Designing an antibody Fv against a Pseudomonas DUF2513 domain-containing protein

The target is a DUF2513 domain-containing protein from Pseudomonas, possibly a single domain of it: MKRDKELALRMLQVVQENADTEGMDLAHLRGALPGRHGVWTAEMIYHLGLLVEAGYLSKKAATDIDPTTVQLTWAGHDLIEQLMK

The starting Fv, with its heavy (H:) and light (L:) chains each numbered sequentially: VH: DVQLQESGPSLVKPSQTLSLTCSVTGDSFSDKPWSWIRKFPGNRLEYMGYVSYSGSTYYNPSLKSRISITRDTSKNQYYLDLNSVTTEDTATYYCANLYDFYWGQGTLVTVSA VL: DIVLTQSPATLSVTPGNSVSLSCRASQSVKQILHWYQQKSHESPRLLIKYAKTLESGIPSRFSGSGSGTDFTLSINSVETEDFGMYFCQQAGKYPYTFGGGTKLEIK

This is the structural model for those sequences.
């Protein structure tokens, strides 16, 4: 599966625009992207995984009281700027 | 693909409990919020609360101790109980999933003596 | 609670003309704001999600813009099937809240 820089940028930008100090609900990240509601495509799963593993997003697993969240890292902010050049 | 359908009585007497059922058909038993929303005469909409598939709940503080939202995962149903109703609770009640944007067709409940 | 104020309350338009509907939030909802159309005796129909993302199957004459507290739904070249109620809904903070609506009437 090939990297899609446009999809990666879109994911990062959604988090940049919508996360607060506690991050962003992962379900809202999915909802903000095109396609069938609630369905993570293989491409979306792949790109989310790449961005988290590379340290551009951090992911906090759900607890009994909190949903799974994602947060943009310093490196993630830098990557947005790089991809927009 | 996913469909939501409200059912229950259309007329409830003051001081009684309003009880509604939402039947969910189609796919997806993922742990998502399943909500109740009501529309009053005059088109004002109020978010009432949710239950998740795992049983977590949220209730609008405006409804506080009067509201209970429960589910039965074996029947793919979730329920609204609103206690001690008054005529001010007359509204069209919708079940909905506001993360995936599924809405039921709504059911009018009139609270009248 | 986050109050969503929609204006105008009623908007009369001749088909073919363009309109804009306003939704203003009492505090920031970032981009987590959705626009619905609701016709008489129907459930709400999602038009725009997350301020600007067009829902699949919705005509491209609909568009959304804004972030934070000030949001706009635009309809380019209104068609007769567009009349009805339009409302915004925020999902940035519980309880979710809805605007009071704008009634779009065909002149």
């Amino acid at each position: 599966m090939k990297r899609d820089k446009e999809l990666a940028l879109r994911m990062l930008q959604v988090v940049q625009e919508n996360a607060d100090t506690e991050g962003m609900d992962l379900a809202h990240l999915r909802g903000a992207l095109p396609g069938r509601h609630g369905v993570w495509t293989a491409e979306m799963i792949y790109h989310l995984g790449l961005l988290v593993e590379a340290g551009y997003l951090s992911k906090k697993a759900a607890t009994d009281i909190d949903p799974t969240t994602v947060q943009l890292t310093w490196a993630g902010h830098d990557l947005i700027e790089q991809l927009m050049k | 693909d996913v469909q939501l359908q409200e059912s229950g009585p259309s007329l409830v007497k003051p001081s009684q409990t309003l009880s509604l059922t939402c039947s969910v058909t189609g796919d997806s038993f993922s742990d998502k919020p399943w909500s109740w929303i009501r529309k009053f005469p005059g088109n004002r909409l109020e978010y009432m609360g949710y239950v998740s598939y795992s049983g977590s709940t949220y209730y609008n503080p405006s409804l506080k101790s009067r509201i209970s939202i429960t589910r039965d995962t074996s029947k793919n149903q979730y329920y609204l109980d609103l206690n001690s109703v008054t005529t001010e609770d007359t509204a069209t009640y919708y079940c909905a999933n506001l993360y995936d944007f599924y809405w039921g067709q709504g059911t009018l409940v009139t609270v009248s003596a | 609670d986050i109050v969503l104020t929609q204006s105008p309350a009623t908007l009369s338009v001749t088909p073919g003309n363009s309109v804009s509907l306003s939704c203003r939030a009492s505090q920031s909802v970032k981009q987590i704001l959705h626009w619905y159309q609701q016709k008489s005796h129907e459930s709400p129909r999602l038009l725009i999600k997350y301020a600007k993302t067009l829902e699949s199957g919705i005509p491209s004459r609909f568009s959304g813009s804004g972030s934070g507290t000030d949001f706009t739904l635009s309809i380019n070249s209104v068609e007769t099937e567009d009349f009805g109620m339009y409302f915004c809904q925020q999902a940035g903070k519980y309880p979710y809240t809805f605007g009071g609506g704008t009634k779009l009437e065909i002149k």

All structures and binding outcomes described here come from computation, and none has been measured.

What does isoleucine in place of H:Tyr99, in CDR-H3, do to the starting design? It is predicted to diminish binding. The tyrosine hydrogen-bonds to the target's Asp25 and rests against Ala27 and His28. Isoleucine is shorter and cannot make that bond, which may matter in this version of the loop, but the variant cannot be placed reliably on the target. The starting design remains the parent sequence, the best so far and the basis for the next trial.

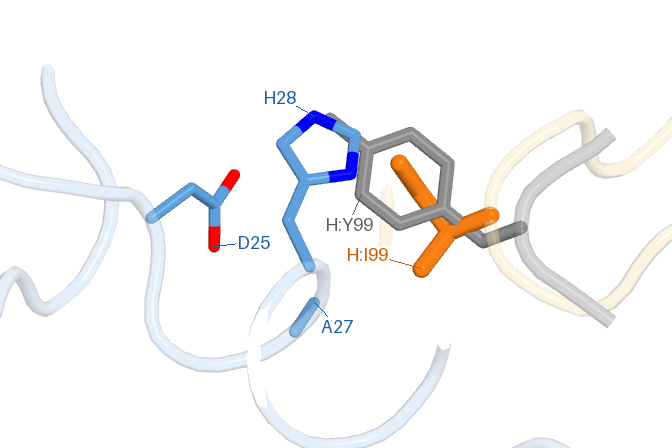
Isoleucine in place of H:Tyr99, with the old side chain gray, the new one orange and the target's Asp25, Ala27 and His28 blue. Here and below, any dashes link polar atoms that lie close in one sampled model; a bond that most other predictions lack is treated as absent in the text.

How does phenylalanine in place of H:Tyr99 fare? The modelled interface deteriorates, and the tyrosine stays. Phenylalanine keeps the ring and lacks only the hydroxyl, yet no dependable binding geometry emerges. An aromatic ring alone seems insufficient in the starting loop.

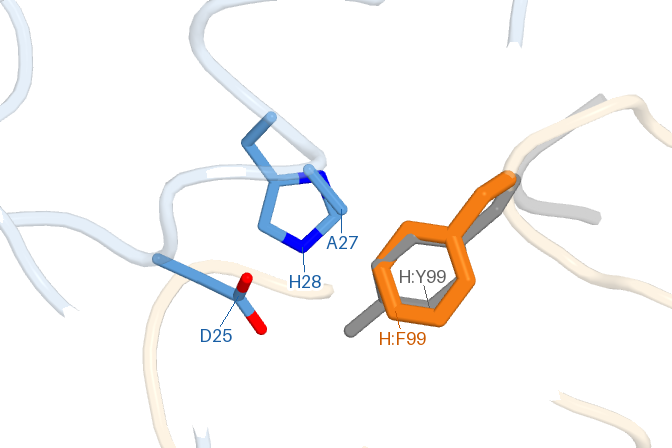
Phenylalanine in place of H:Tyr99, beside the target's Asp25, Ala27 and His28.

What comes of valine in place of H:Phe101, also in CDR-H3? Predicted binding diminishes, so the substitution is dropped. The phenylalanine lies against His37 in a target loop, and a small branched side chain probably covers that histidine less well. The variant's own contacts are too uncertain to read.

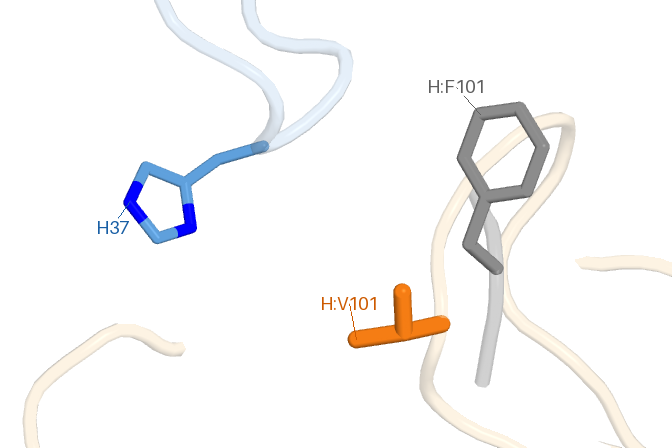
Valine in place of H:Phe101, beside the target's His37.

What if aspartate in place of H:Tyr99 is combined with leucine in place of H:Phe101? The pair is predicted to diminish binding and is discarded. It removes the rings that meet the target's His28 and His37, and could put a negative charge near Asp25. With no settled model of the complex and two changes at once, neither can be singled out.

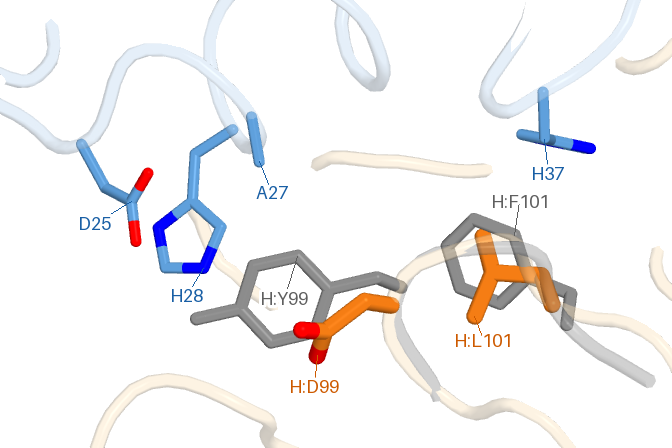
Aspartate in place of H:Tyr99 and leucine in place of H:Phe101, with the target's Asp25, Ala27, His28 and His37.

What is the effect of isoleucine in place of H:Leu98, in the same loop? The modelled interface improves. Neither residue has a lasting contact with the target, but H:Lys32 gains a hydrogen bond to the backbone of the target's Gly38, and H:Tyr102 now leans on His37. Isoleucine branches closer to the backbone, so it may act by adjusting the shape of CDR-H3. It joins the parent sequence.

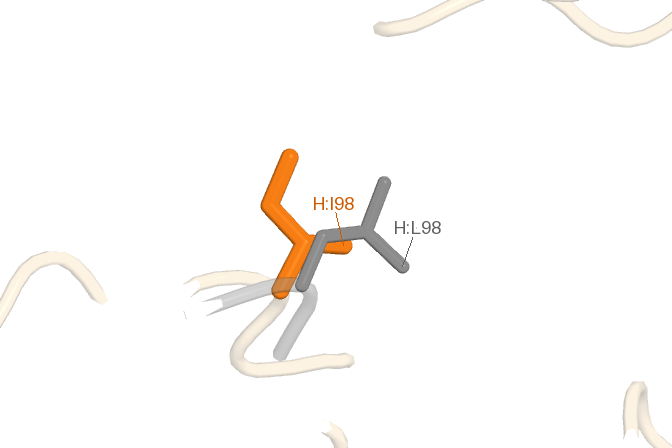
Isoleucine in place of H:Leu98, with no target residue near enough to show.

How does the design respond to histidine in place of H:Ser56, in CDR-H2? Predicted binding is essentially unchanged. Where serine only grazes the target's Asp64, histidine sits against Asp64 and Ile65 and hydrogen-bonds to both their backbones. However, the bond from H:Lys32 to the target's Gly38 disappears, perhaps cancelling the gain. Serine is retained.

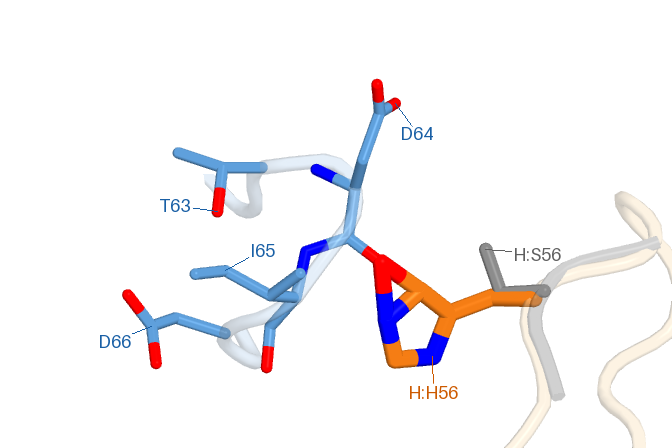
Histidine in place of H:Ser56, near the target's Thr63, Asp64, Ile65 and Asp66.

What happens with asparagine in place of L:Ile32, in CDR-L1? The modelled interface deteriorates sharply, and isoleucine is kept. It nestles against Asn18 and His28, both helical residues of the target. A polar amide is probably a poor replacement for that nonpolar surface, as it is costly to bury without hydrogen-bond partners, though the variant yields no trustworthy structure to check.

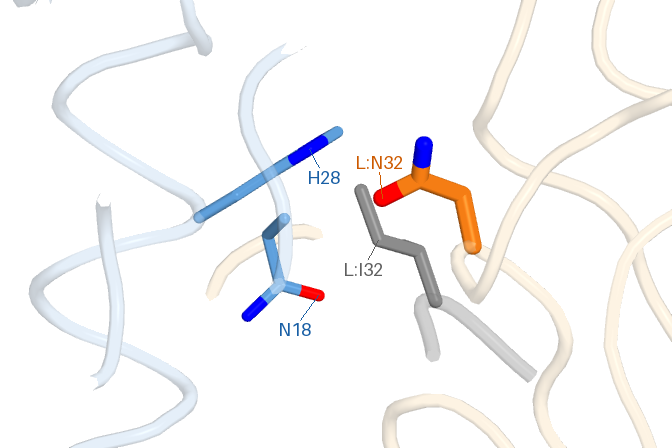
Asparagine in place of L:Ile32, beside the target's Asn18 and His28.

And tryptophan in place of H:Phe101? It is predicted to diminish binding greatly, and the parent sequence stands. The model no longer settles on a way for the Fv to bind. Since both a smaller and a larger side chain fare worse, the space beside the target's His37 appears to suit phenylalanine's size and shape.

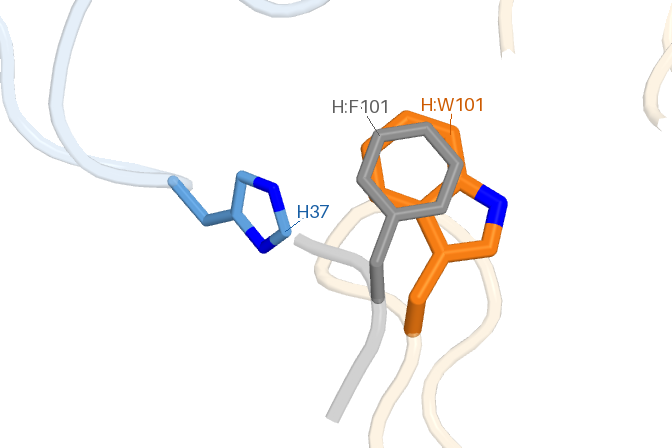
Tryptophan in place of H:Phe101, beside the target's His37.

What does isoleucine in place of H:Tyr99 do now that its neighbour is H:Ile98? This time it is predicted to boost binding, and it is carried forward. The tyrosine's hydrogen bond to the target's Asp25 and its packing on Asp25, Ala27 and His28 give way to faint contact with the latter two, so contacts do not account for the gain. Only H:98 distinguishes this variant from the one in the first trial, which suggests that the two positions shape the loop together.

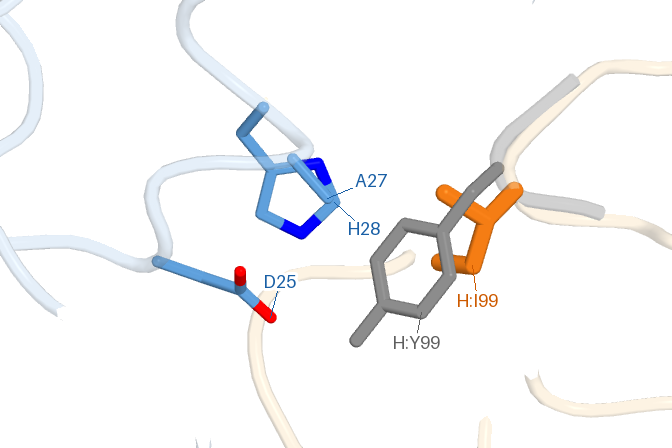
Isoleucine in place of H:Tyr99, with the target's Asp25, Ala27 and His28.

Where does arginine in place of H:Asp100, in CDR-H3, lead? Predicted binding diminishes steeply, and aspartate stays. The short acidic side chain fits against the target's His37 and Gly38. Arginine may be too long for that spot, and its positive charge may be unwelcome near the target's Arg36, but the variant's position is too uncertain to tell.

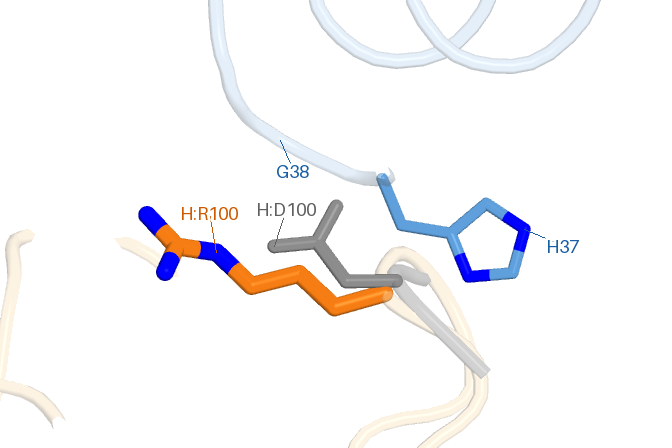
Arginine in place of H:Asp100, beside the target's His37 and Gly38.

What about serine in place of L:Ala91, in CDR-L3? The modelled interface improves, and serine enters the parent sequence. Both residues hydrogen-bond to the target's His28 through their own backbone, so the added hydroxyl brings no new direct bond. The new contact is elsewhere, between framework residue L:Lys49 and the target's His37, hinting at a small shift in how the light chain sits.

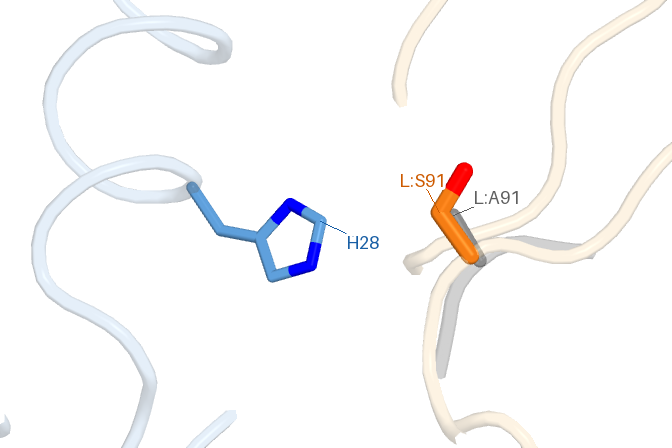
Serine in place of L:Ala91, beside the target's His28.

What follows from threonine in place of H:Pro33, in CDR-H1, together with leucine in place of L:Tyr94, in CDR-L3? The combination is predicted to boost binding, and both are adopted. Neither position holds a steady contact with the target before or after. Yet H:Ser56 gains a hydrogen bond to the backbone of the target's Asp64, and L:Ile32 regains a contact with Asn18 that had lapsed. The loops may be settling differently, but the credit cannot be divided between the substitutions.

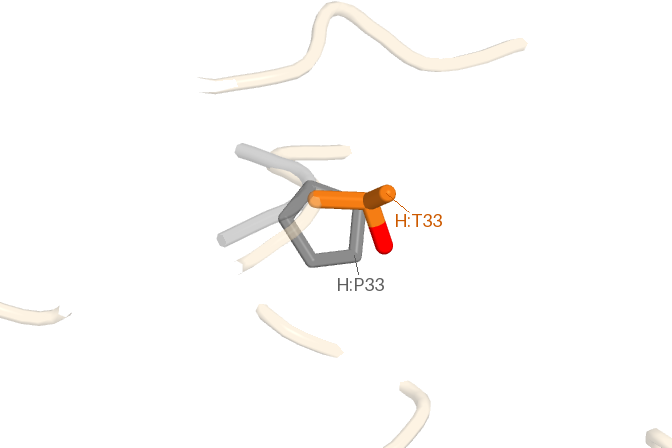
Threonine in place of H:Pro33, with no target residue within drawing range.

How do glycine in place of H:Ser56 and arginine in place of L:Lys30, in CDR-L1, work out together? The modelled interface deteriorates, and neither is kept. Arginine rests on the target's Asn18 as lysine does, whereas glycine loses the hydrogen bond to the backbone of Asp64. That loss is a plausible cause, although this trial does not separate the two.

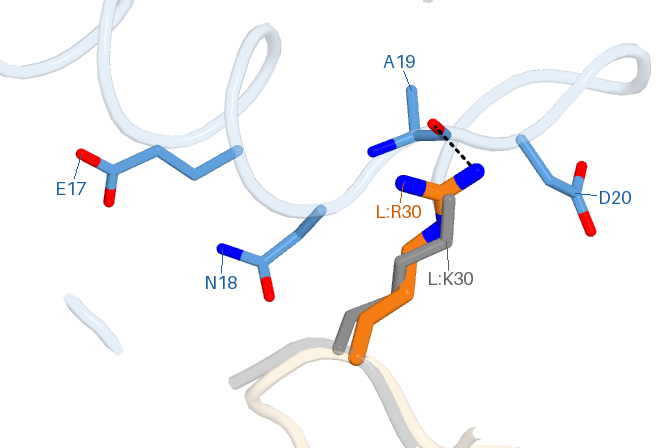
Arginine in place of L:Lys30, near the target's Glu17, Asn18, Ala19 and Asp20.

What does asparagine in place of L:Glu55, in CDR-L2, bring? Predicted binding stays about level. Glutamate hydrogen-bonds to the target's His37, which the shorter asparagine only just reaches. L:Lys49 switches from packing against that histidine to hydrogen-bonding with it, which may compensate. The parent sequence keeps glutamate.

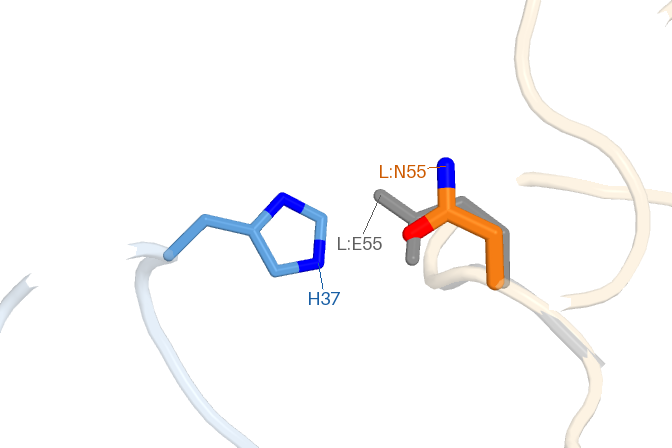
Asparagine in place of L:Glu55, beside the target's His37.

How does serine in place of L:Thr53, also in CDR-L2, turn out? The modelled interface is much the same, so threonine remains. It has no persistent contact, and serine merely brushes the target's Ala32. The backbone of H:Asp100 gains a hydrogen bond to the target's His37 while L:Lys49 stops packing there, apparently an even trade.

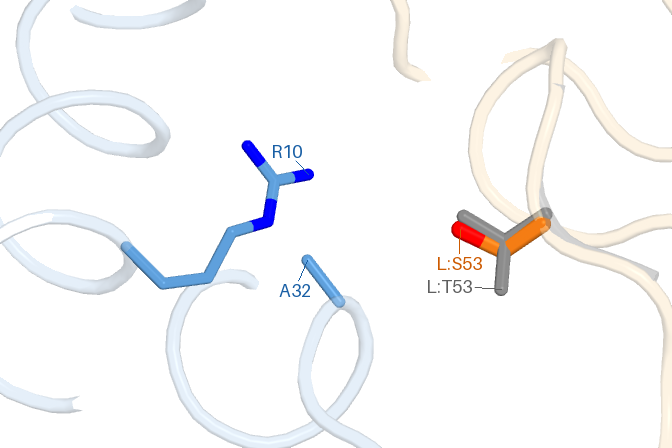
Serine in place of L:Thr53, near the target's Arg10 and Ala32.

What is the result of arginine in place of L:Lys93, in CDR-L3? Predicted binding hardly moves, and lysine is left in place. Both side chains are long and positive, and neither engages the target consistently, which probably explains the indifference.

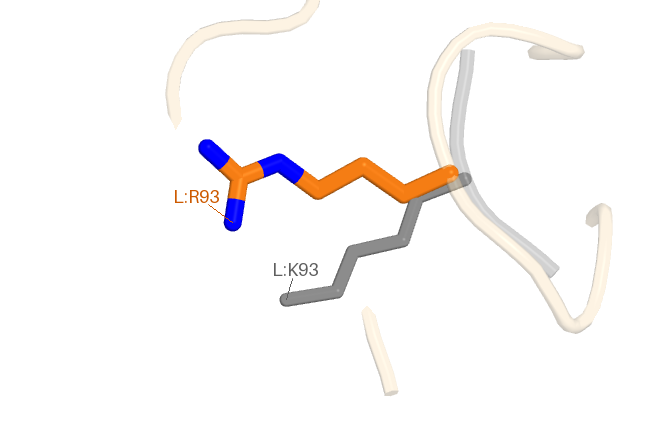
Arginine in place of L:Lys93, with no target residue close enough to appear.

The best design overall carries H:Thr33, H:Ile98, H:Ile99, L:Ser91 and L:Leu94. It is predicted to bind far better than the starting design, and its interface is modelled with confidence: VH: DVQLQESGPSLVKPSQTLSLTCSVTGDSFSDKTWSWIRKFPGNRLEYMGYVSYSGSTYYNPSLKSRISITRDTSKNQYYLDLNSVTTEDTATYYCANIIDFYWGQGTLVTVSA VL: DIVLTQSPATLSVTPGNSVSLSCRASQSVKQILHWYQQKSHESPRLLIKYAKTLESGIPSRFSGSGSGTDFTLSINSVETEDFGMYFCQQSGKLPYTFGGGTKLEIK

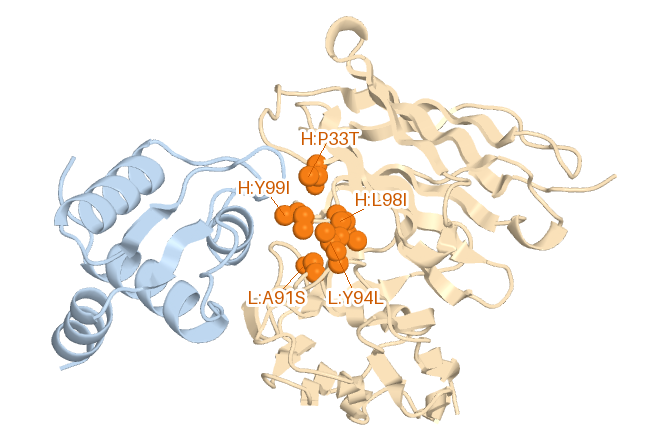
The final complex, with the target pale blue, the binder pale orange and the side chains that differ from the start as orange spheres.

So what does this target want from a binder? The predictions favor close coverage of its two histidines. His37 is surrounded by H:Asp100, H:Phe101, H:Tyr102 and L:Lys49, with a hydrogen bond from L:Glu55, where asparagine does about as well. His28 is met by nonpolar L:Ile32, the ring and hydrogen bond of L:Tyr50, and the backbone of L:Ser91.

Around these, acidic H:Asp1 and H:Asp27 form salt bridges with the target's Arg36, while L:Lys30 and L:Gln31 cover Asn18 and Glu17. Polar side chains reach the target's backbone: H:Lys32 at Gly38, L:Lys49 at Gly31 and Leu33, and H:Ser56 at Asp64.

The predictions favor keeping a phenylalanine-sized ring at H:101, a short acidic residue at H:100 and a nonpolar one at L:32. They argue against valine or tryptophan at H:101, arginine at H:100, asparagine at L:32, and replacing H:Tyr99 while H:98 is still leucine. The modelled gains come from substitutions that add no direct contact of their own, so the residues that support the loops deserve as much attention as those that touch the target.